Changing a nanobody against acyl-CoA thioesterase

An isoleucine on a loop of the target, acyl-CoA thioesterase, lay at the centre of this site, where three segments of the starting nanobody met it. Nothing was measured at the bench: every structure was predicted, and every outcome was judged by computation.

Target sequence: MEFRTRKLIKPEDLNAGHTLFGGQLLKWIDEEAAIYAMCQLNNRRVTTKFMSEINFISPARLGDVVEIGIETTKIGITSITFKCEARVKDSEKAIIQIDEIVFVNLNENGVPTPHKKNKL

Starting binder: QVKLQQSGGGLVQPGGSLRLSCAASESFTGNYIIGWYRQAPGNQRELVATITSDGETDYADSVKGRFTISRDNAKNTVYLQMNNLEPGDTAVYYCNLEQIPRLSSIEDYWGQGTQVTVSS

Predicted starting complex, target first:
């Protein structure tokens, strides 16, 4: 798994307990996974279908650099599936792990349609 | 759990025809796509034809005009009619059902594979 995306935790990213807000972390992950799916499928019309096995493992704090890693685990007819980890860059301490993030390829009418990445 | 049973392969001369069948243990319901893949020795598996739950079809360029995907909902069966067969069509053919449930992840099911051999 390659950790190609980095986010510096800023004061606006924190919850009331002064750790990285889980909703902000999920937003970063969904955005990065969507971009990765668009690139892999060469289509901007993708949608998040499913996320499961979301495990919040440890907190991250102000001034930490978060690395996001995404790896393709499955390619279907209309879908692509990733696993994801976000970790603290320096310590490599896992913040969150997501076993399954599924994106669906859409046509101009928003209907699932076969993508061209079907050479597994 | 859906089971897919394939039949209809074999040995054929160039220019000949075969019809592959893929029978499902359950009715096709909801939002789904059925695809035929093929894999020649030493190559990656490739998608050659798809049919959606709405009946829309798509084909790989290498088989357009020669292959036709169809379904018989009364028999829970999808067919691949292969005409004007060429030696390059020699492969193991697999049917795949990709279901897109409203409330869960993408599900996929595979047939057992059917050998098609085109030789002169």
């Amino acid at each position: 798994m390659e950790f190609r995306t980095r986010k510096l935790i800023k004061p606006e990213d924190l919850n009331a307990g002064h750790t990285l807000f889980g909703g902000q972390l999920l937003k970063w992950i969904d955005e990065e996974a969507a971009i990765y799916a668009m690139c892999q499928l060469n289509n901007r019309r993708v949608t998040t279908k499913f996320m499961s096995e979301i495990n919040f493992i440890s907190p991250a704090r102000l001034g930490d650099v978060v690395e996001i890693g995404i790896e393709t685990t499955k390619i279907g007819i209309t879908s692509i599936t990733f696993k994801c980890e976000a970790r603290v860059k320096d310590s490599e301490k896992a913040i969150i792990q997501i076993d399954e993030i599924v994106f669906v390829n859409l046509n101009e009418n928003g209907v699932p349609t076969p993508h061209k990445k079907n050479k597994l | 759990q859906v089971k897919l049973q394939q039949s209809g392969g074999g040995l054929v001369q160039p220019g000949g025809s075969l019809r592959l069948s893929c029978a499902a243990s359950e009715s096709f319901t909801g939002n789904y796509i059925i695809g035929w893949y093929r894999q020649a020795p030493g190559n990656q598996r490739e998608l050659v034809a798809t049919i959606t739950s709405d009946g829309e079809t798509d084909y790989a360029d290498s088989v357009k005009g020669r292959f036709t995907i169809s379904r018989d909902n009364a028999k829970n069966t999808v067919y691949l009619q292969m005409n004007n067969l060429e030696p390059g069509d020699t492969a193991v053919y697999y049917c795949n059902l990709e279901q897109i449930p409203r409330l869960s992840s993408i599900e996929d099911y595979w047939g057992q594979g059917t050998q098609v051999t085109v030789s002169s």

Numbering is sequential along each chain, not by an antibody scheme. Binder Ile33 (CDR1), Tyr37 (framework) and Glu98 (CDR3) surrounded that isoleucine, target Ile77. The rest of CDR3 ran over neighbouring strands, while CDR2 reached target Pro114 and Lys116. Each step changed the working design, meaning the best binder so far, and was compared with it.

Step 1. Four changes were made: asparagine 31 to leucine, aspartate 58 to glutamate, glutamate 98 to glutamine and proline 101 to tyrosine. Binder Asn31 had no steady contact, Asp58 formed a salt bridge with target Lys116, and the Pro101 backbone hydrogen-bonded to target Lys49. Binder Glu98 lay against target Gly76 and Ile77 and hydrogen-bonded to the Ile77–Ser79 stretch. The variant was predicted to bind far more weakly and could not be placed reliably. With three contacting residues altered, no single cause stood out.

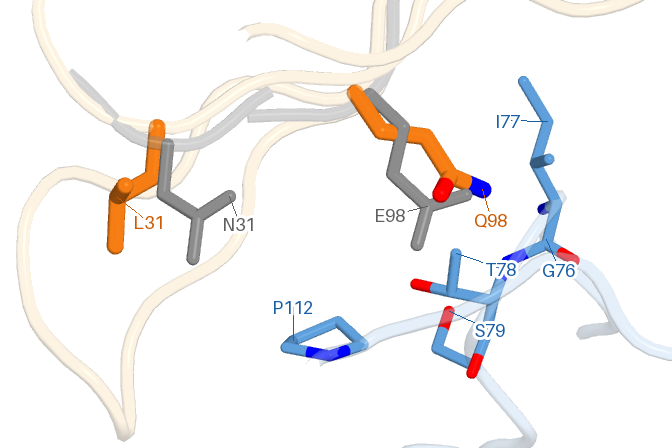
Glutamate 98 to glutamine and asparagine 31 to leucine, overlaid on the earlier pose near target Gly76–Ser79 and Pro112, with old side chains gray, new ones orange and target residues blue. Each close-up shows one of several predicted models, with close polar atoms joined by dashes; only those that persist from model to model count as bonds in the text.

Step 2. This step took asparagine 31 to methionine, isoleucine 33 to tyrosine, glutamate 98 to methionine and arginine 102 to aspartate. Binder Ile33 had rested on target Ile77 and Thr78 alongside Glu98, Arg102 grazed target Lys49, and Asn31 was free. The modelled interface deteriorated sharply, leaving no trustworthy pose. Methionine cannot reproduce a carboxylate's hydrogen bonds, and tyrosine may have crowded the loop.

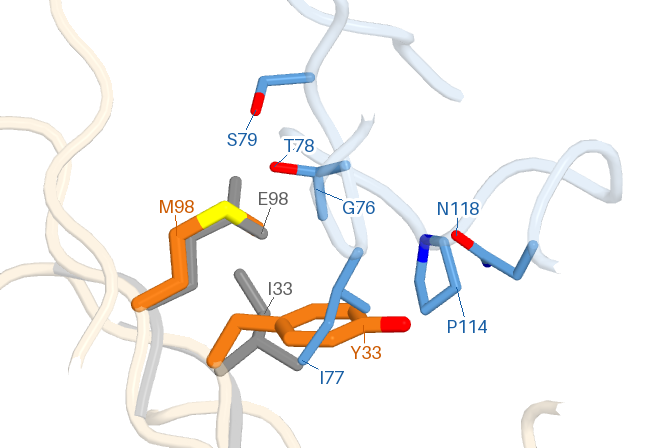
Glutamate 98 to methionine and isoleucine 33 to tyrosine, overlaid on the earlier pose near target Gly76–Ser79, Pro114 and Asn118.

Step 3. Glutamate 98 to glutamine was paired with serine 105 to arginine. The glutamate bound the target's Ile77 loop, and the serine touched target Phe50 and hydrogen-bonded to target Glu100. The pair scored far below the working design, with no dependable placement. Backbone NH groups and hydroxyls suit a carboxylate, so replacing one accepting oxygen with a donor plausibly hurt, though the arginine may have contributed.

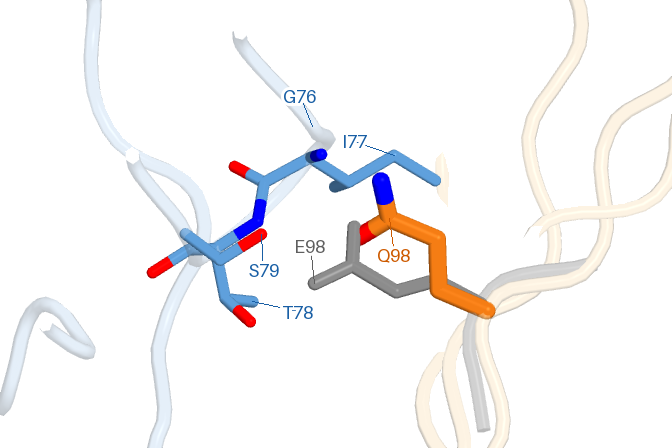
Glutamate 98 to glutamine, overlaid on the earlier pose beside target Gly76–Ser79.

Step 4. CDR3 received proline 101 to isoleucine, serine 105 to aspartate, isoleucine 106 to arginine and aspartate 108 to asparagine. The old residues had contacted target Lys49, Phe50 and Glu100, Val102, and Lys74, respectively. The set was predicted to be severely damaging, and its pose was uncertain. An acid facing target Glu100 and a charge over nonpolar Val102 were both possible reasons.

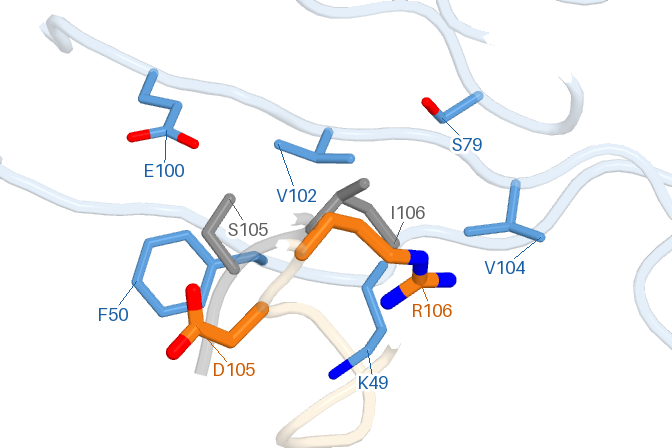
Serine 105 to aspartate and isoleucine 106 to arginine, overlaid on the earlier pose near target Lys49, Phe50, Ser79, Glu100, Val102 and Val104.

Step 5. Glutamate 98 to glutamine and serine 105 to arginine were joined by arginine 102 to serine and glutamate 107 to aspartate. The first two positions held the target's Ile77 loop and Glu100; binder Arg102 only brushed the target, and Glu107 had no steady partner. Predicted binding was much weaker, without a credible pose. The peripheral additions did not rescue the pair from step 3.

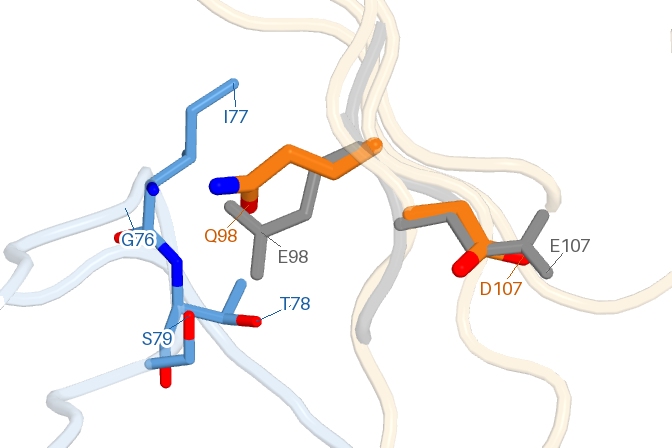
Glutamate 98 to glutamine and glutamate 107 to aspartate, overlaid on the earlier pose near target Gly76–Ser79.

Step 6. The only change was aspartate 58 to isoleucine, at the CDR2 salt bridge to target Lys116. It scored far below the working design and gave no reliable pose. In this binder, the charge pair may have helped hold the docking arrangement together.

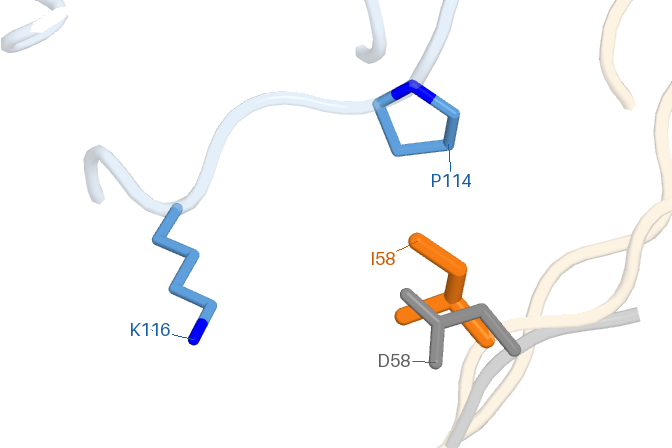
Aspartate 58 to isoleucine beside target Pro114 and Lys116.

Step 7. CDR1 took asparagine 31 to phenylalanine and glycine 35 to serine. The asparagine had no steady contact, and the glycine just reached target Ile77. The modelled interface deteriorated greatly, and no convincing pose emerged. Such sparse contacts did not explain the loss, although either larger side chain might have caused crowding.

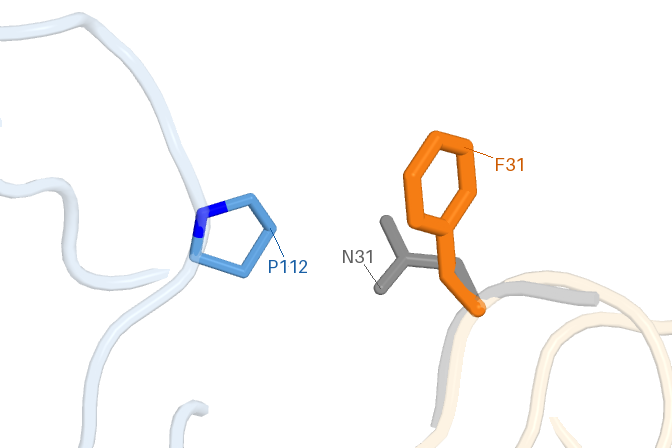
Asparagine 31 to phenylalanine, overlaid on the earlier pose near target Pro112.

Step 8. Isoleucine 100 to tyrosine came with arginine 102 to methionine. The isoleucine had leaned on target Pro112, while the arginine skimmed Lys49. Binding was predicted to be far weaker, with the placement unresolved. The aromatic ring was perhaps too large for the space, but it was not tested alone.

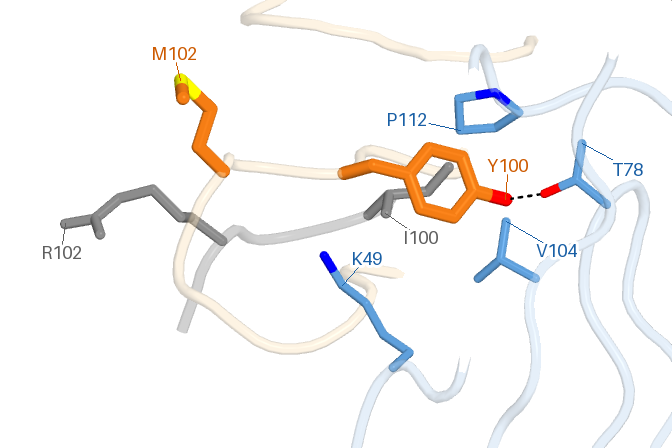
Isoleucine 100 to tyrosine and arginine 102 to methionine near target Lys49, Thr78, Val104 and Pro112.

Step 9. CDR2 received threonine 52 to alanine and aspartate 54 to asparagine, neither old residue having a steady target contact. The modelled interface improved, and this became the working design. Binder Ala52 still had no steady partner, and Asn54 only grazed target Val111. The contacts offered little explanation; an effect on loop shape or charge was possible.

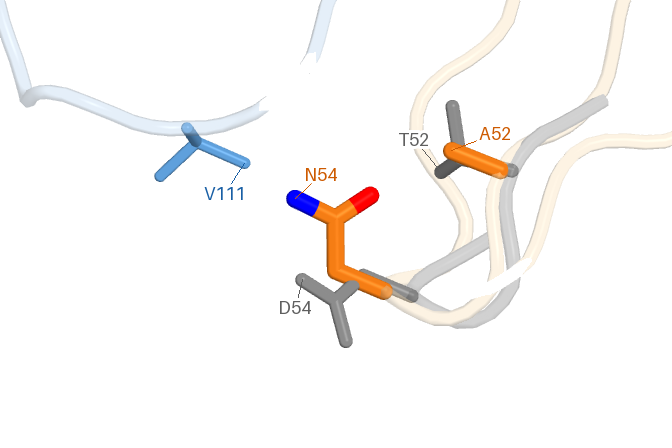
Aspartate 54 to asparagine and threonine 52 to alanine near target Val111.

Step 10. Isoleucine 100 to valine was combined with aspartate 108 to asparagine. The isoleucine now lay against target Lys49 and Pro112, and the aspartate was salt-bridged to Lys74. The result scored far below the working design. Binder Val100 scarcely reached target Lys49 and Thr78, and Asn108 merely brushed Gly76. Lost packing and the lost charge pair could each have mattered.

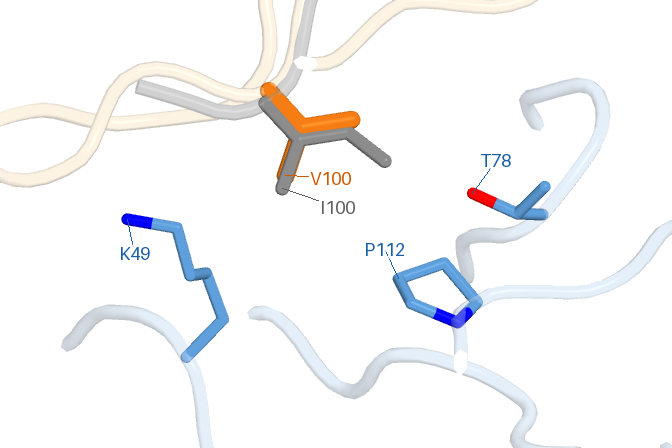
Isoleucine 100 to valine near target Lys49, Thr78 and Pro112.

Step 11. Aspartate 108 to threonine was tried alone, at the salt bridge to target Lys74. It was predicted to be strongly damaging. The threonine still touched and hydrogen-bonded to Lys74, but a small neutral side chain apparently offered too little in exchange for the charge pair.

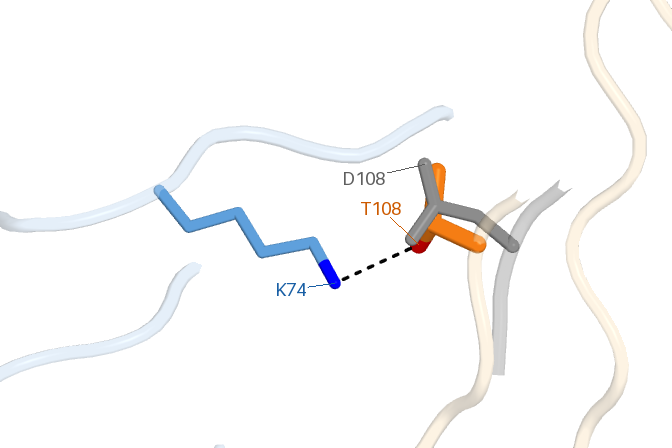
Aspartate 108 to threonine beside target Lys74.

Step 12. The changes were isoleucine 33 to serine, serine 104 to glycine, isoleucine 106 to valine and aspartate 108 to phenylalanine. Binder Ile33 had touched target Ile77, Thr78 and Pro114, and the Ser104 backbone bonded to target Lys49. Binder Ile106 covered target Lys49, Ser79 and Val102, while Asp108 paired with Lys74. The variant was predicted to bind more tightly and was carried forward. Binder Ser33 kept Ile77, Gly104 kept the backbone bond, Val106 kept Ser79 and Val102, and Phe108 lay on target Lys74 and Gly76. Binder Thr50 shifted from Pro114 to Ile77, and the Asp58 salt bridge, missing from the previous working design, returned. The ring may have replaced charge pairing with broad packing along the lysine's hydrocarbon stem, but no change could be credited separately.

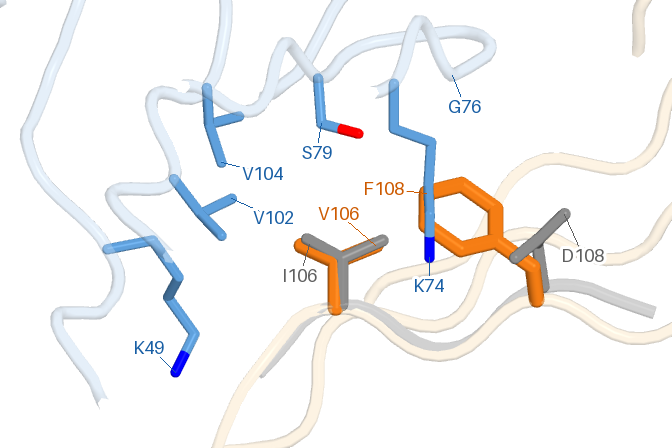
Isoleucine 106 to valine and aspartate 108 to phenylalanine near target Lys49, Lys74, Gly76, Ser79, Val102 and Val104.

Step 13. Aspartate 58 to isoleucine was applied to the new working design, where the aspartate paired with target Lys116. It was predicted to be tolerated, scoring about level, and was not kept. The isoleucine settled on target Pro114, His115 and Lys116; CDR2 gained other contacts while CDR3 lost some. Given step 6, the value of this salt bridge seemed to depend on the rest of the binder.

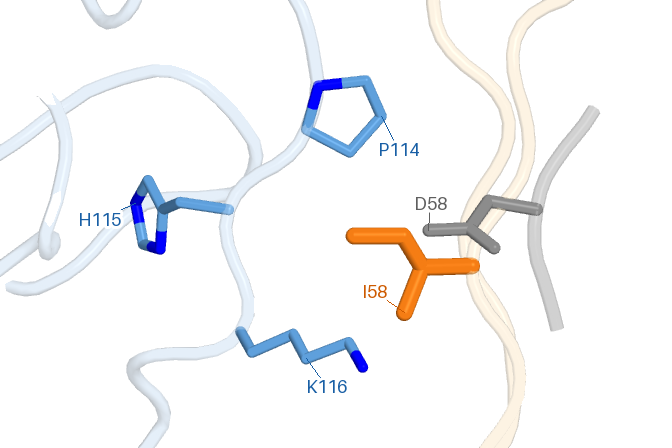
Aspartate 58 to isoleucine beside target Pro114, His115 and Lys116.

Step 14. This step brought serine 33 to valine, glycine 104 to serine, serine 105 to arginine and phenylalanine 108 to aspartate. The old residues had met target Ile77, Lys49, Phe50 and Glu100, and Lys74 and Gly76, respectively. The modelled interface deteriorated. Binder Val33 added target Thr78, Ser104 kept the backbone bond, and Asp108 paired with Lys74. Binder Arg105 formed a salt bridge to target Glu100 and a hydrogen bond to target Ser52. However, the Asp58 salt bridge and the Glu98 bond to the target's Ser79 backbone disappeared, so local gains may have come at the expense of overall fit.

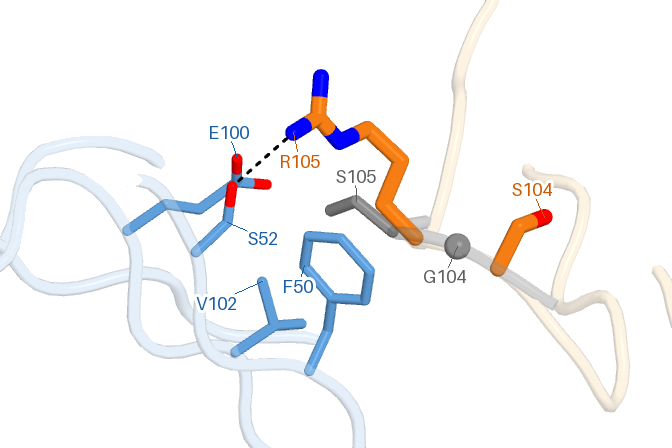
Serine 105 to arginine and glycine 104 to serine near target Phe50, Ser52, Glu100 and Val102.

Step 15. Isoleucine 34 to lysine accompanied arginine 102 to serine; the old residues had only skimmed target Ile77 and Lys49, respectively. Weaker binding was predicted. Binder Lys34 remained marginal, Ser102 made a backbone hydrogen bond to Lys49, and CDR2 gained contacts, but Phe108 lost target Lys74. Position 34 usually faces a nanobody's core, so a charge there may have disturbed the fold.

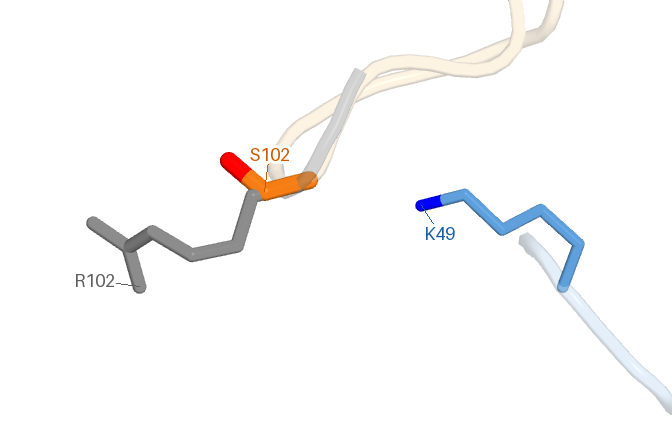
Arginine 102 to serine beside target Lys49.

Step 16. CDR3 took asparagine 96 to phenylalanine, arginine 102 to lysine, glycine 104 to tyrosine and serine 105 to tyrosine. The first two had grazed target Ile77 and Lys49, the glycine backbone bonded to Lys49, and the serine met target Phe50 and Glu100. The variant scored far below the working design and had no reliable pose. Three added rings may have overfilled a close-fitting surface.

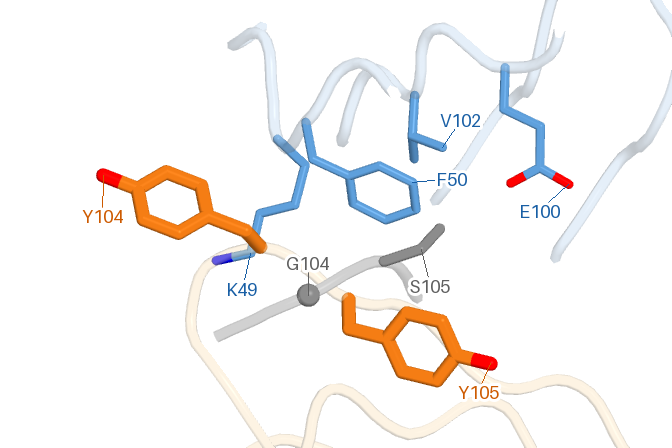
Serine 105 to tyrosine and glycine 104 to tyrosine, overlaid on the earlier pose near target Lys49, Phe50, Glu100 and Val102.

Step 17. Asparagine 31 to isoleucine was made alone, where CDR1 now lightly touched target Pro112. It was predicted to be advantageous and was kept. The isoleucine packed against the proline ring, probably a better match for that nonpolar surface than an amide. Leucine, methionine and phenylalanine had appeared here only alongside other changes, so their own effects remained unknown.

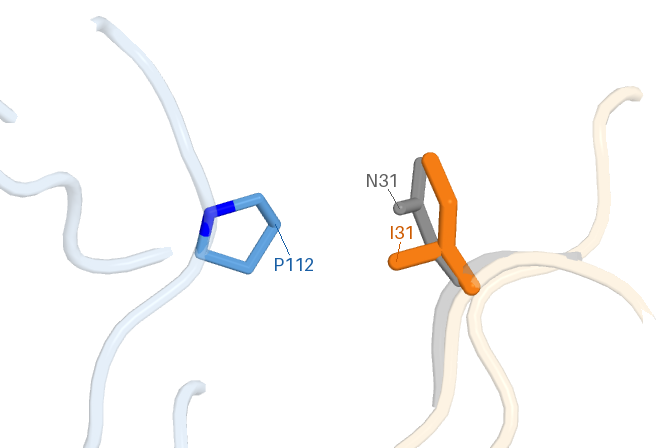
Asparagine 31 to isoleucine beside target Pro112.

The best design combined steps 9, 12 and 17. It was predicted to bind far more tightly than the starting nanobody, with a confidently modelled interface.

Final binder: QVKLQQSGGGLVQPGGSLRLSCAASESFTGIYSIGWYRQAPGNQRELVATIASNGETDYADSVKGRFTISRDNAKNTVYLQMNNLEPGDTAVYYCNLEQIPRLGSVEFYWGQGTQVTVSS

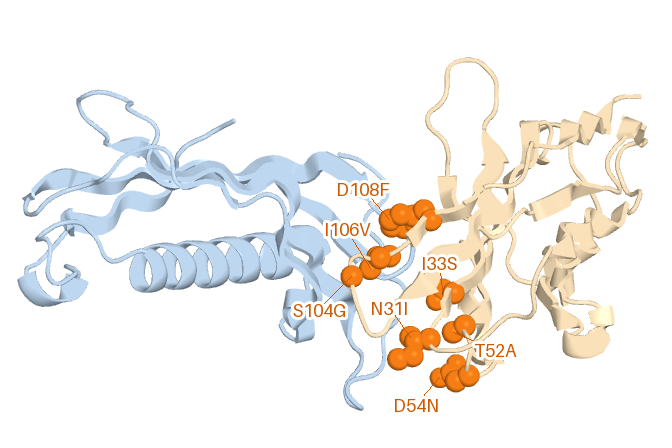
The whole final complex, with the target pale blue, the binder pale orange and side chains that differ from the start as orange spheres.

The predictions favored a carboxylate at binder position 98, hydrogen-bonded to target Ile77, Thr78 and Ser79, with binder Ser33, Tyr37 and Thr50 around Ile77. Every variant lacking that glutamate fared badly, though none changed it alone. They also favored isoleucines at binder positions 31 and 100 against target Pro112, and valine at 106 over target Val102. Binder Pro101 and Gly104 supplied backbone bonds to target Lys49, and a small hydroxyl at 105 suited target Glu100. Target Lys74 accepted an aspartate or, in the best combination, a phenylalanine at binder position 108. Binder Asp58 was the safer partner for target Lys116, although replaceable in one setting. The predictions argued against a small neutral polar residue at 108 and, less certainly because the changes came in groups, against bulky or charged replacements at binder positions 104 to 106.